The starting design is a nanobody of 122 residues, modelled on Coenzyme PQQ synthesis D from Gloeothece. Every structure here is computed, and every gain or loss in binding is a prediction, with nothing measured.

Target sequence: MLFKFRSDIKLYKFEDLGIVLDETKETCYILNQTATWLLSMMSEFVTLEDLSTLAKQKYQTETKDNIFFEIQEIMRYLSERNIIEVKFCGD

Starting nanobody sequence: QVQLQESGGGLVQAGGSLRLSCAASGTDLSSYTVGWYRQAPGKEREFVATISRFLANDYADSVKGRFTISRDNAKNTVYLQMNSLKPEDTAVYYCAVSSTPAVIQPGEFDYWGQGTQVTVSS

Here is the predicted structure of the unmutated complex.
Amino acid sequence: MLFKFRSDIKLYKFEDLGIVLDETKETCYILNQTATWLLSMMSEFVTLEDLSTLAKQKYQTETKDNIFFEIQEIMRYLSERNIIEVKFCGD
Amino acid sequence: QVQLQESGGGLVQAGGSLRLSCAASGTDLSSYTVGWYRQAPGKEREFVATISRFLANDYADSVKGRFTISRDNAKNTVYLQMNSLKPEDTAVYYCAVSSTPAVIQPGEFDYWGQGTQVTVSS
Repeated sequence: MLFKFRSDIKLYKFEDLGIVLDETKETCYILNQTATWLLSMMSEFVTLEDLSTLAKQKYQTETKDNIFFEIQEIMRYLSERNIIEVKFCGD
Repeated sequence: QVQLQESGGGLVQAGGSLRLSCAASGTDLSSYTVGWYRQAPGKEREFVATISRFLANDYADSVKGRFTISRDNAKNTVYLQMNSLKPEDTAVYYCAVSSTPAVIQPGEFDYWGQGTQVTVSS
């Protein structure tokens, strides 16, 4: 499963936080620094494993499994709000 | 039943410090993102700080460098250490929990405490 930030919506960074404006839905999301950083890592299609590896380096945590589940929850939130594109293998 | 109880508020002189506590019952806070929000009279509820399970903490610009959020999972409690307090920090402070570690919007938080008053005199 691959993930990418939608190229047709805008991310505005303000210090550590992000504002996502989706003009097609007239909605605005205010994201924390971790979610904002993850979106900036998804300029191309990436895997959850790639994101988890990058996050482990950024947050210097001892276990990848703890990060993996928390990142998975962030990715689920972003997907449910249609902020990211999801692509299955064989597409 | 998830219940959150804030404590540690009070009256303090400008430049002083307070430590707020948020104790939970009916759930394990280590499974949640926990946030502190505040509401001054006549104003909307405002983001102060959040602590994730394993990732970064977030702070409002107005409190960055002065406030520190922390958690003690053994005590099922989250803290907000407030230093260098200013009169504009006067508000009712609320703790809240969310299963979603992505946002700071209050609408994404599922359970809220009753609040604790912080008053900073000049």

Residues are numbered sequentially along each chain, without an antibody numbering scheme. The binder's CDR2 loop, from R53 to D58, lies against the target's Q33, T34 and Y59 and the helix carrying N66, I67 and E70. Its CDR3 loop, from T100 to E108, runs along that helix past I74 and Y77 to R81, and also meets the target's L17, I30 and N32. In the framework, D61 and K64 sit by the target's acidic E15 and D16 loop. Each trial changes the binder and is compared with the baseline, the best design so far.

What does L55Q+T100N do to the starting design?

Predicted binding is greatly reduced, and the model cannot place the variant reliably. In the baseline, L55 of CDR2 nestles among the target's T34, Y59, I67 and E70, while T100 of CDR3 rests on the target's Y77. A polar amide probably suits leucine's largely hydrophobic pocket poorly, though either change could be responsible.

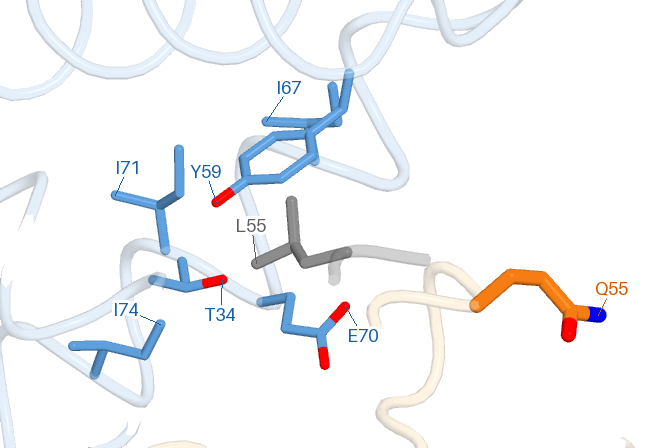
L55Q laid onto the baseline's pose near target T34, Y59, I67 and E70, with the old side chain gray, the new one orange and target residues blue. Each close-up shows one of several predicted models, with close polar atoms joined by dashes; some don't hold up in repeat predictions, and the text doesn't count them.

How does A102E+I104Y fare in CDR3?

It scores far below the baseline, with no dependable binding position. A102 fits against the target's I74 and Y77, and I104 against L17, I30 and N32; both also form hydrogen bonds from main chain to main chain. A charged glutamate and a bulky tyrosine may crowd this close fit.

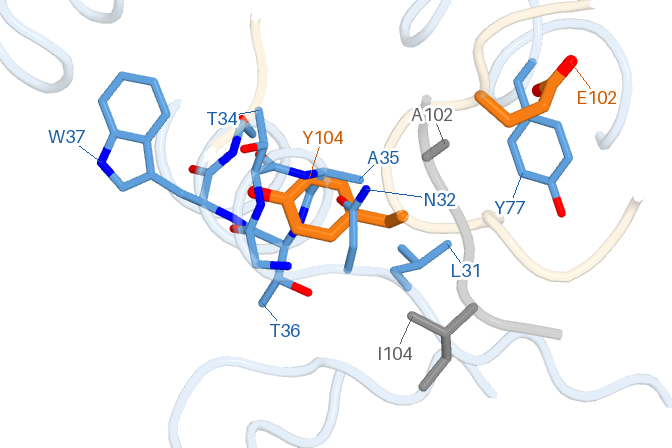
A102E and I104Y laid onto the baseline's pose, with target residues including L31, N32, A35 and Y77.

What happens with R53V+P101N?

Predicted affinity is much lower, and the arrangement of the complex becomes uncertain. The baseline's R53 has a backbone hydrogen bond to the target's E70. P101 has one to the target's N32 and lays its ring against E70, E73 and I74. Asparagine lacks that nonpolar ring, which is one possible cause.

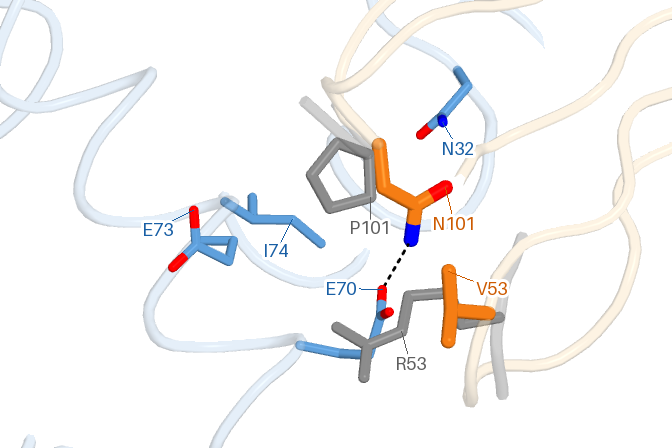
R53V and P101N with target N32, E70, E73 and I74.

And R53Y+P101G, at the same positions?

This pair also scores far below the baseline and yields no trustworthy complex. Glycine removes the ring that touches the target's helix and frees a backbone that proline restrains. Both trials that replace P101 also replace R53, however, so they cannot separate the two positions.

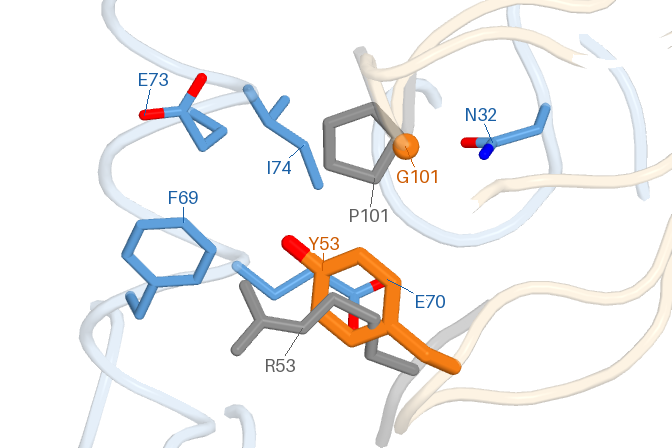
R53Y and P101G with target N32, F69, E70, E73 and I74.

What comes of R53Q+A102T?

Predicted binding is sharply reduced, and no placement is convincing. Glutamine takes away the positive charge of R53 near the target's E70. Threonine puts a branched, polar group where the methyl of A102 meets the target's I74 and Y77. That space may suit only a small side chain, although the trial does not isolate it.

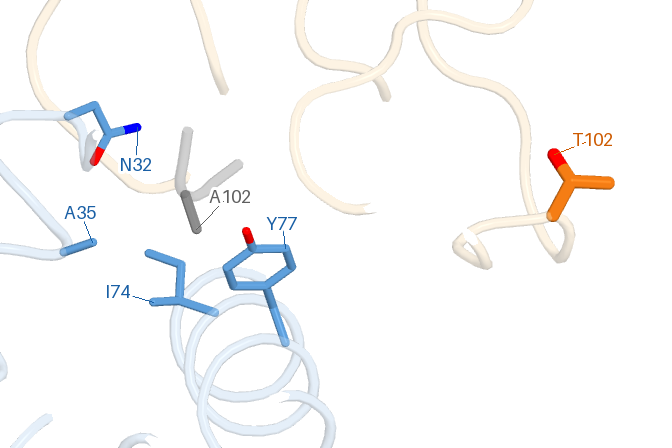
A102T laid onto the baseline's pose, with target N32, A35, I74 and Y77.

How does the end of CDR2 respond to N57E+D58W?

Predicted affinity is far lower, without a reliable model of the complex. N57 and D58 both hydrogen-bond to the target's Q33, and D58 also lies against L17 and N32. Tryptophan is much bigger than aspartate and lacks its hydrogen-bond-accepting oxygens, so it may disrupt this polar patch.

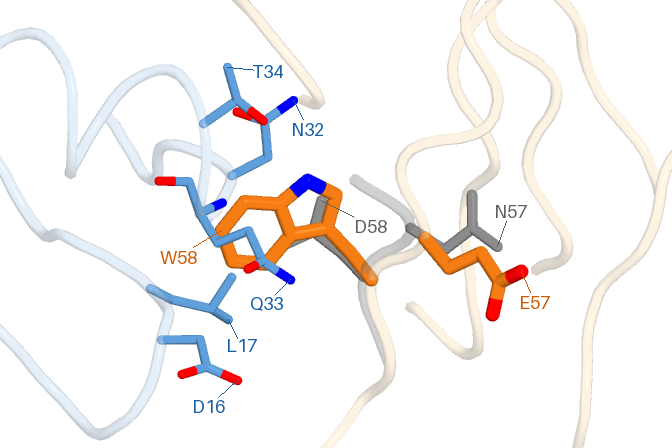
N57E and D58W laid onto the baseline's pose, with target D16, L17, N32 and Q33.

What is the effect of S52P+D110E?

Predicted binding is improved, and both changes enter the baseline. Position 52 in CDR2 only grazes the target's E70 before and after, and position 110 in CDR3 has no lasting contact either way. Elsewhere, the binder's V103 gains contact with the target's I30 and L31, while Q105 loses its hydrogen bond to the backbone of target C28. Proline might steady CDR2, but the contacts at the changed positions do not explain the gain.

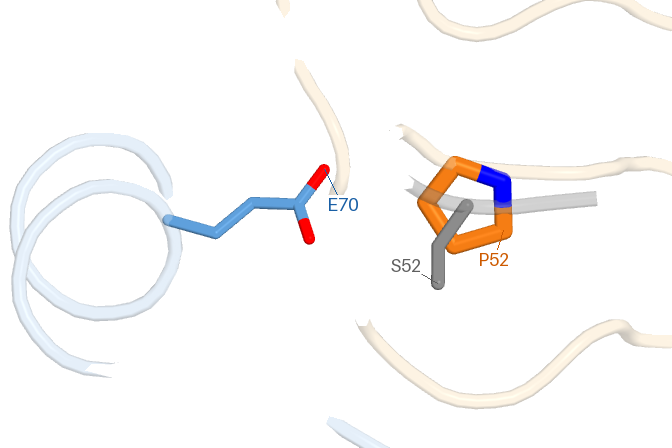
S52P beside target E70.

Where does P52R+D58G leave the design?

It lands far below the new baseline, with its placement in doubt. Arginine brings a long, charged side chain to a position that scarcely meets the target. Glycine removes the side chain with which D58 touches the target's N32 and bonds to the Q33 backbone. Either a looser loop or that missing anchor could account for the drop.

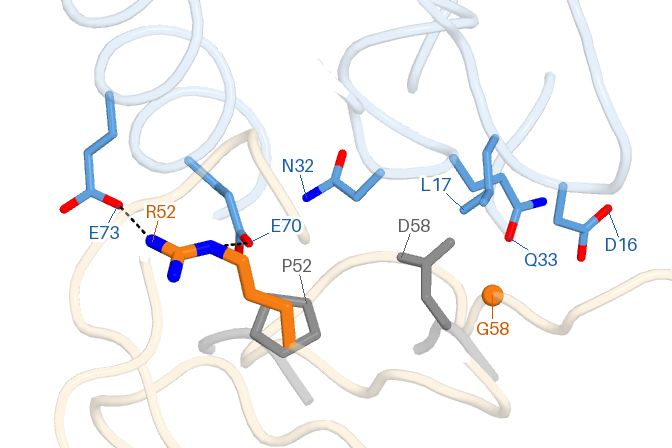
P52R and D58G with target residues including N32, Q33, E70 and E73.

What about the smaller residues of P52G+V103A?

Predicted binding is heavily reduced, and the model settles on no credible complex. In the baseline, V103 touches the target's I30, L31 and Y77, a span that alanine is probably too short to cover. Glycine at 52 may also make CDR2 more flexible.

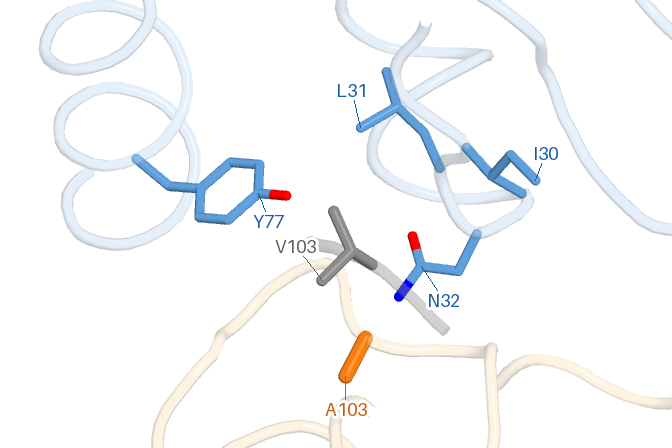
V103A with target I30, L31, N32 and Y77.

How does D58L+E108A compare?

Its predicted affinity is much lower, and its position on the target is unresolved. Neither new side chain can form hydrogen bonds. D58 bonds to the target's Q33 backbone, while E108 in CDR3 rests on and bonds to the target's Y77 and forms a salt bridge with R81. The pair plausibly removes a polar anchor from each loop.

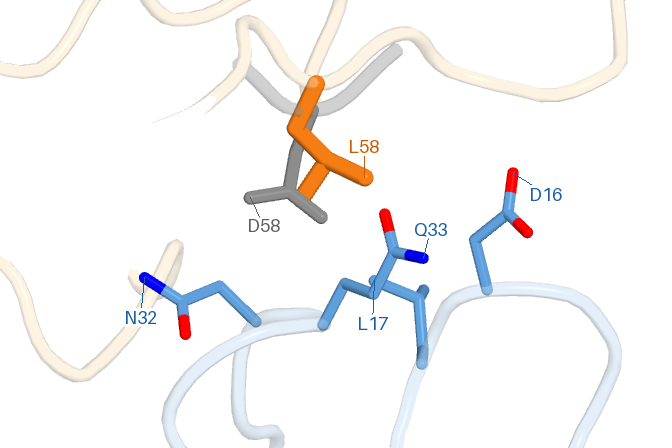
D58L with target D16, L17, N32 and Q33.

What follows from N57T+E108Y?

The variant scores below the baseline. T57 keeps the backbone hydrogen bond to the target's Q33. Y108 still rests on the target's Y77 but loses glutamate's hydrogen bond to it and the salt bridge with R81, and the binder's V103 leaves I30 and L31. The missing charge pair is a likely contributor.

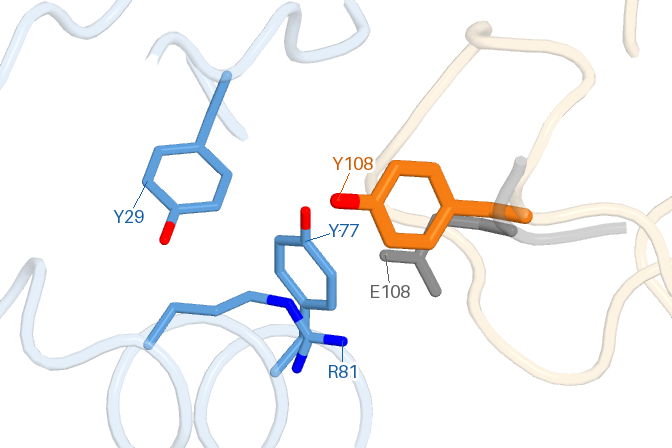
E108Y with target Y29, Y77 and R81.

What does R53S+F54L do in CDR2?

Predicted binding is reduced. The baseline's R53 now lies against the target's F69; serine gives that up and touches E70 instead. L54 keeps phenylalanine's contact with the target's N66, and both positions retain their backbone bonds to E70. In CDR3, V103 loses the target's I30 and L31, and I104 loses its main-chain bond to I30. Smaller side chains may cover the helix less well.

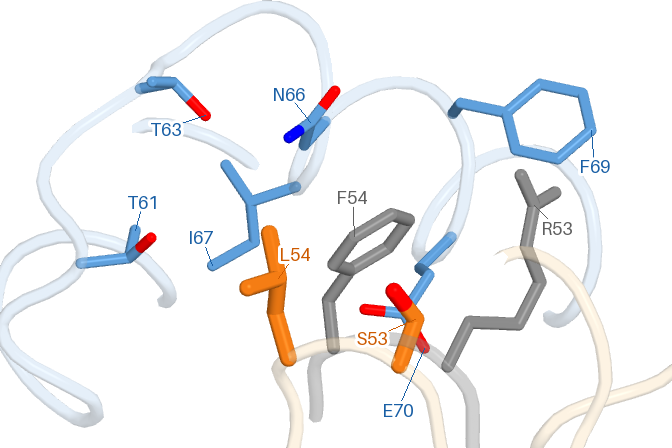
R53S and F54L with target residues including N66, I67, F69 and E70.

How does R53L+T100S turn out?

It scores above the baseline, and both changes are carried forward. L53 keeps the contact with the target's F69 but loses the backbone bond to E70, and S100 only brushes Y77, where threonine rested. The same V103 and I104 contacts disappear as in the previous trial, so their loss need not be costly. Leucine may suit the aromatic F69, but the contacts offer no clear reason for the gain.

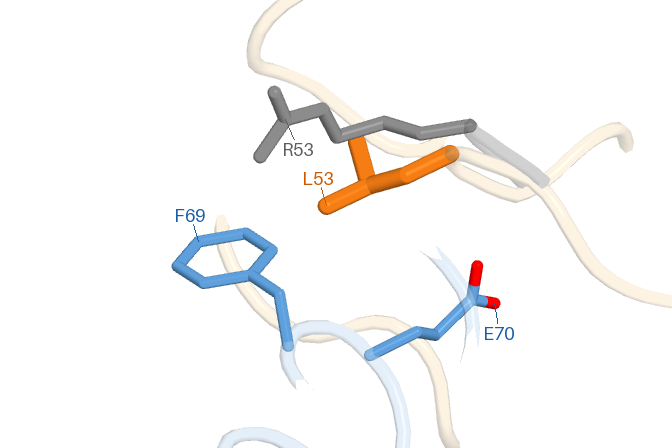
R53L beside target F69 and E70.

What happens on making L53Y+I104V?

Predicted affinity is higher, and this pair becomes part of the baseline. Y53 extends over the target's F69, E70 and E73 and restores the backbone bond to E70. Nearby, the binder's P52 gains contact with E70, and F54 with E62. The shorter V104 keeps the target's L17 and N32 but lets go of I30, and Q105 loses a bond to the I30 backbone.

Broader coverage of the helix is a plausible source of the gain, though neither change is tested alone. Tyrosine's presence here also suggests that P101G was the greater problem in R53Y+P101G.

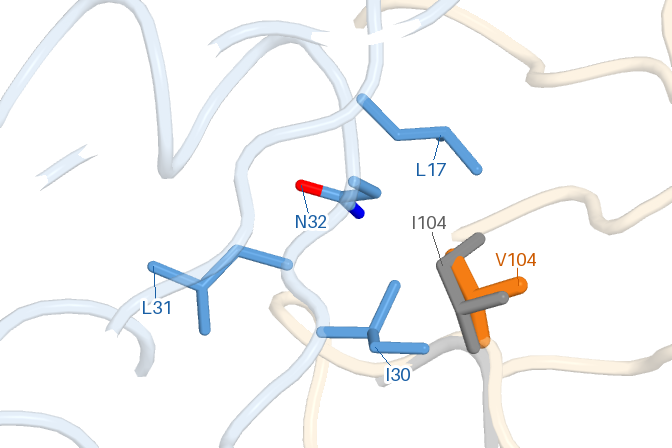
I104V with target L17, I30, L31 and N32.

What is the result of D58S+P101V?

Predicted binding is reduced. S58 keeps the bond to the target's Q33 backbone and the contact with N32 but no longer rests on L17 or Q33. V101 retains all of proline's partners, yet its neighbours A102 and V103 lose the target's I74 and Y77, respectively. The binder's F47, Y59 and K64 gain contacts around the target's D16 and L17, while D61 leaves E15. The binder seems to shift at the expense of its fit to the helix.

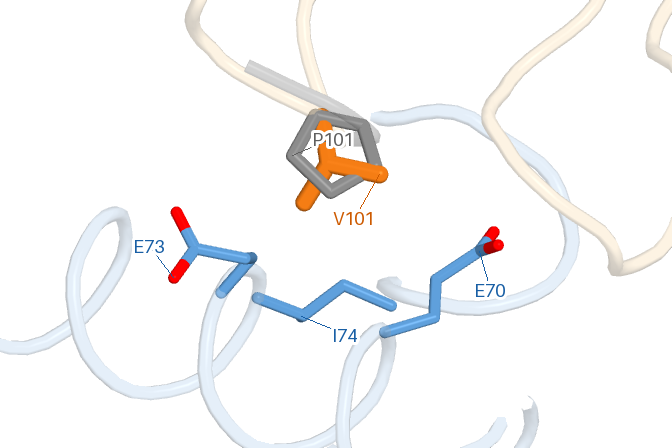
P101V with target E70, E73 and I74.

How does the binder take L55I+E108G?

It scores far below the baseline. I55 keeps leucine's contacts with the target's T34, Y59, I67 and E70, whereas G108 loses every tie to Y77 and R81. The binder's P52 and F54 also lose E70 and E62, respectively. The damage is most visible at 108, in line with the other replacements there, but isoleucine's different branching may contribute.

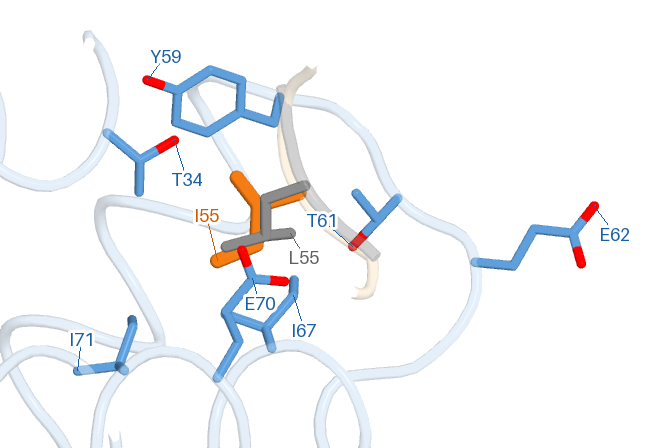
L55I with target residues including T34, Y59, I67 and E70.

What does L55Y+V103A bring?

Predicted affinity is far lower. Y55 loses the target's T34 and Y59 and only skims I67 and E70, while A103 leaves Y77 and just grazes N32. The binder's Y53 also loses F69 and its backbone bond to E70, and P52 loses E70. Tyrosine appears too large for leucine's pocket, and alanine too short to reach Y77.

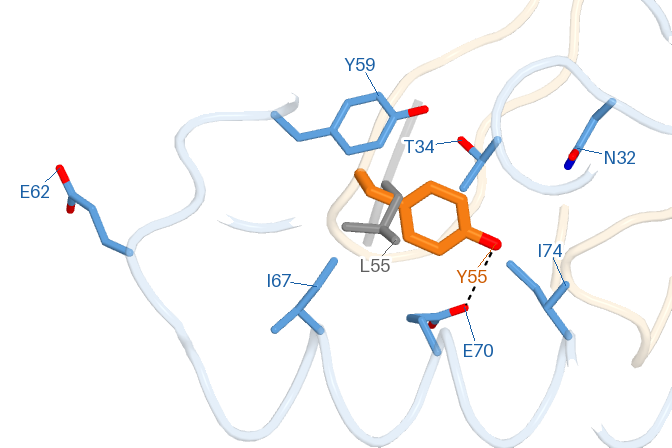
L55Y with target residues including T34, Y59, I67 and E70.

And how does L55I+A102G perform?

Predicted binding is strongly reduced, with no reliable placement. Glycine removes the methyl that A102 sets against the target's I74 and Y77, and may loosen the main chain bonded to N32. Isoleucine at 55 kept its contacts when paired with E108G, which points toward A102G, although both designs containing L55I fare badly.

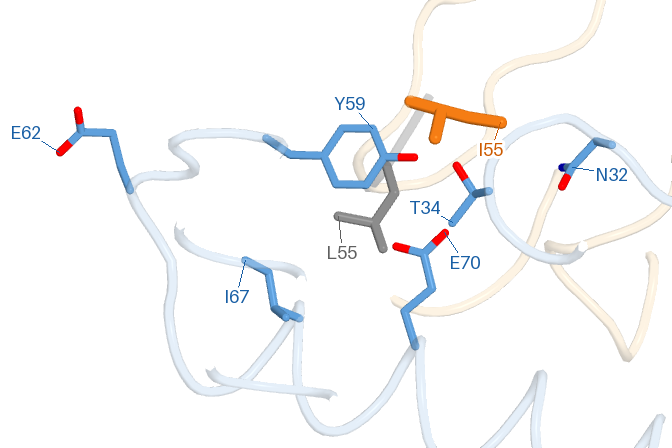
L55I with target residues including T34, Y59, E62 and I67.

What does Y53R+D58N do?

The pair scores far below the baseline. R53 touches only the target's F69, giving up E70 and E73. N58 keeps N32 and the bond to the Q33 backbone but stops resting on L17 and Q33. The binder's F54 trades E62 for E70, P52 loses E70, and A102 loses I74. Thinner coverage of the helix may matter, as may the loss of aspartate's charge.

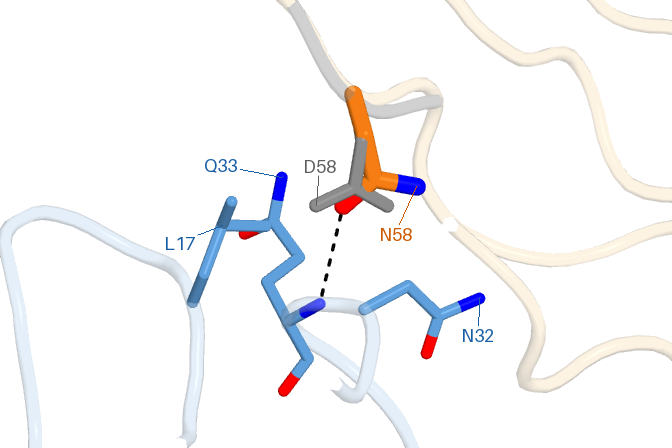
D58N with target L17, N32 and Q33.

The best design overall is the baseline reached with L53Y+I104V. Relative to the start it carries S52P+R53Y+T100S+I104V+D110E, its predicted binding is greatly improved, and its interface is modelled with confidence.

Final nanobody sequence: QVQLQESGGGLVQAGGSLRLSCAASGTDLSSYTVGWYRQAPGKEREFVATIPYFLANDYADSVKGRFTISRDNAKNTVYLQMNSLKPEDTAVYYCAVSSSPAVVQPGEFEYWGQGTQVTVSS

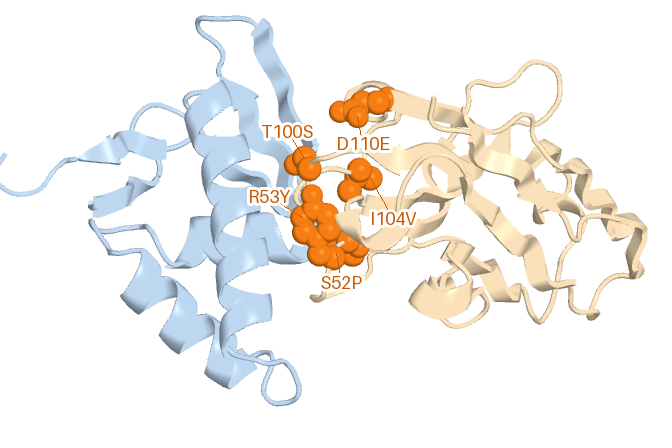
The whole final complex, with the target pale blue, the binder pale orange and the side chains that differ from the start as orange spheres.

What, then, does this target want from a binder?

The predictions favor broad coverage of the target's helix from N66 to R81, together with hydrogen bonds at N32 and Q33. Because the changes come in pairs, each preference is an inference. In the binder's CDR2, they favor proline at 52, an aromatic tyrosine at 53 over the target's F69, E70 and E73, and phenylalanine at 54. Leucine at 55 fills the pocket by the target's T34, Y59 and I67, and aspartate at 58 bonds to the Q33 backbone.

In CDR3, the predictions favor compact nonpolar side chains: P101 and A102 against the target's I74, V103 on Y77, and V104 by L17 and N32. A small serine serves at 100. Position 108 is best left as a glutamate that reaches the target's Y77 and R81.

The predictions argue against glycine at 52, 58, 101, 102 or 108, polar or bulky residues at 55, larger side chains at 102, and shortening V103. Keeping the acids at 58 and 108 is also favored, since every trial that replaces either has lower predicted affinity.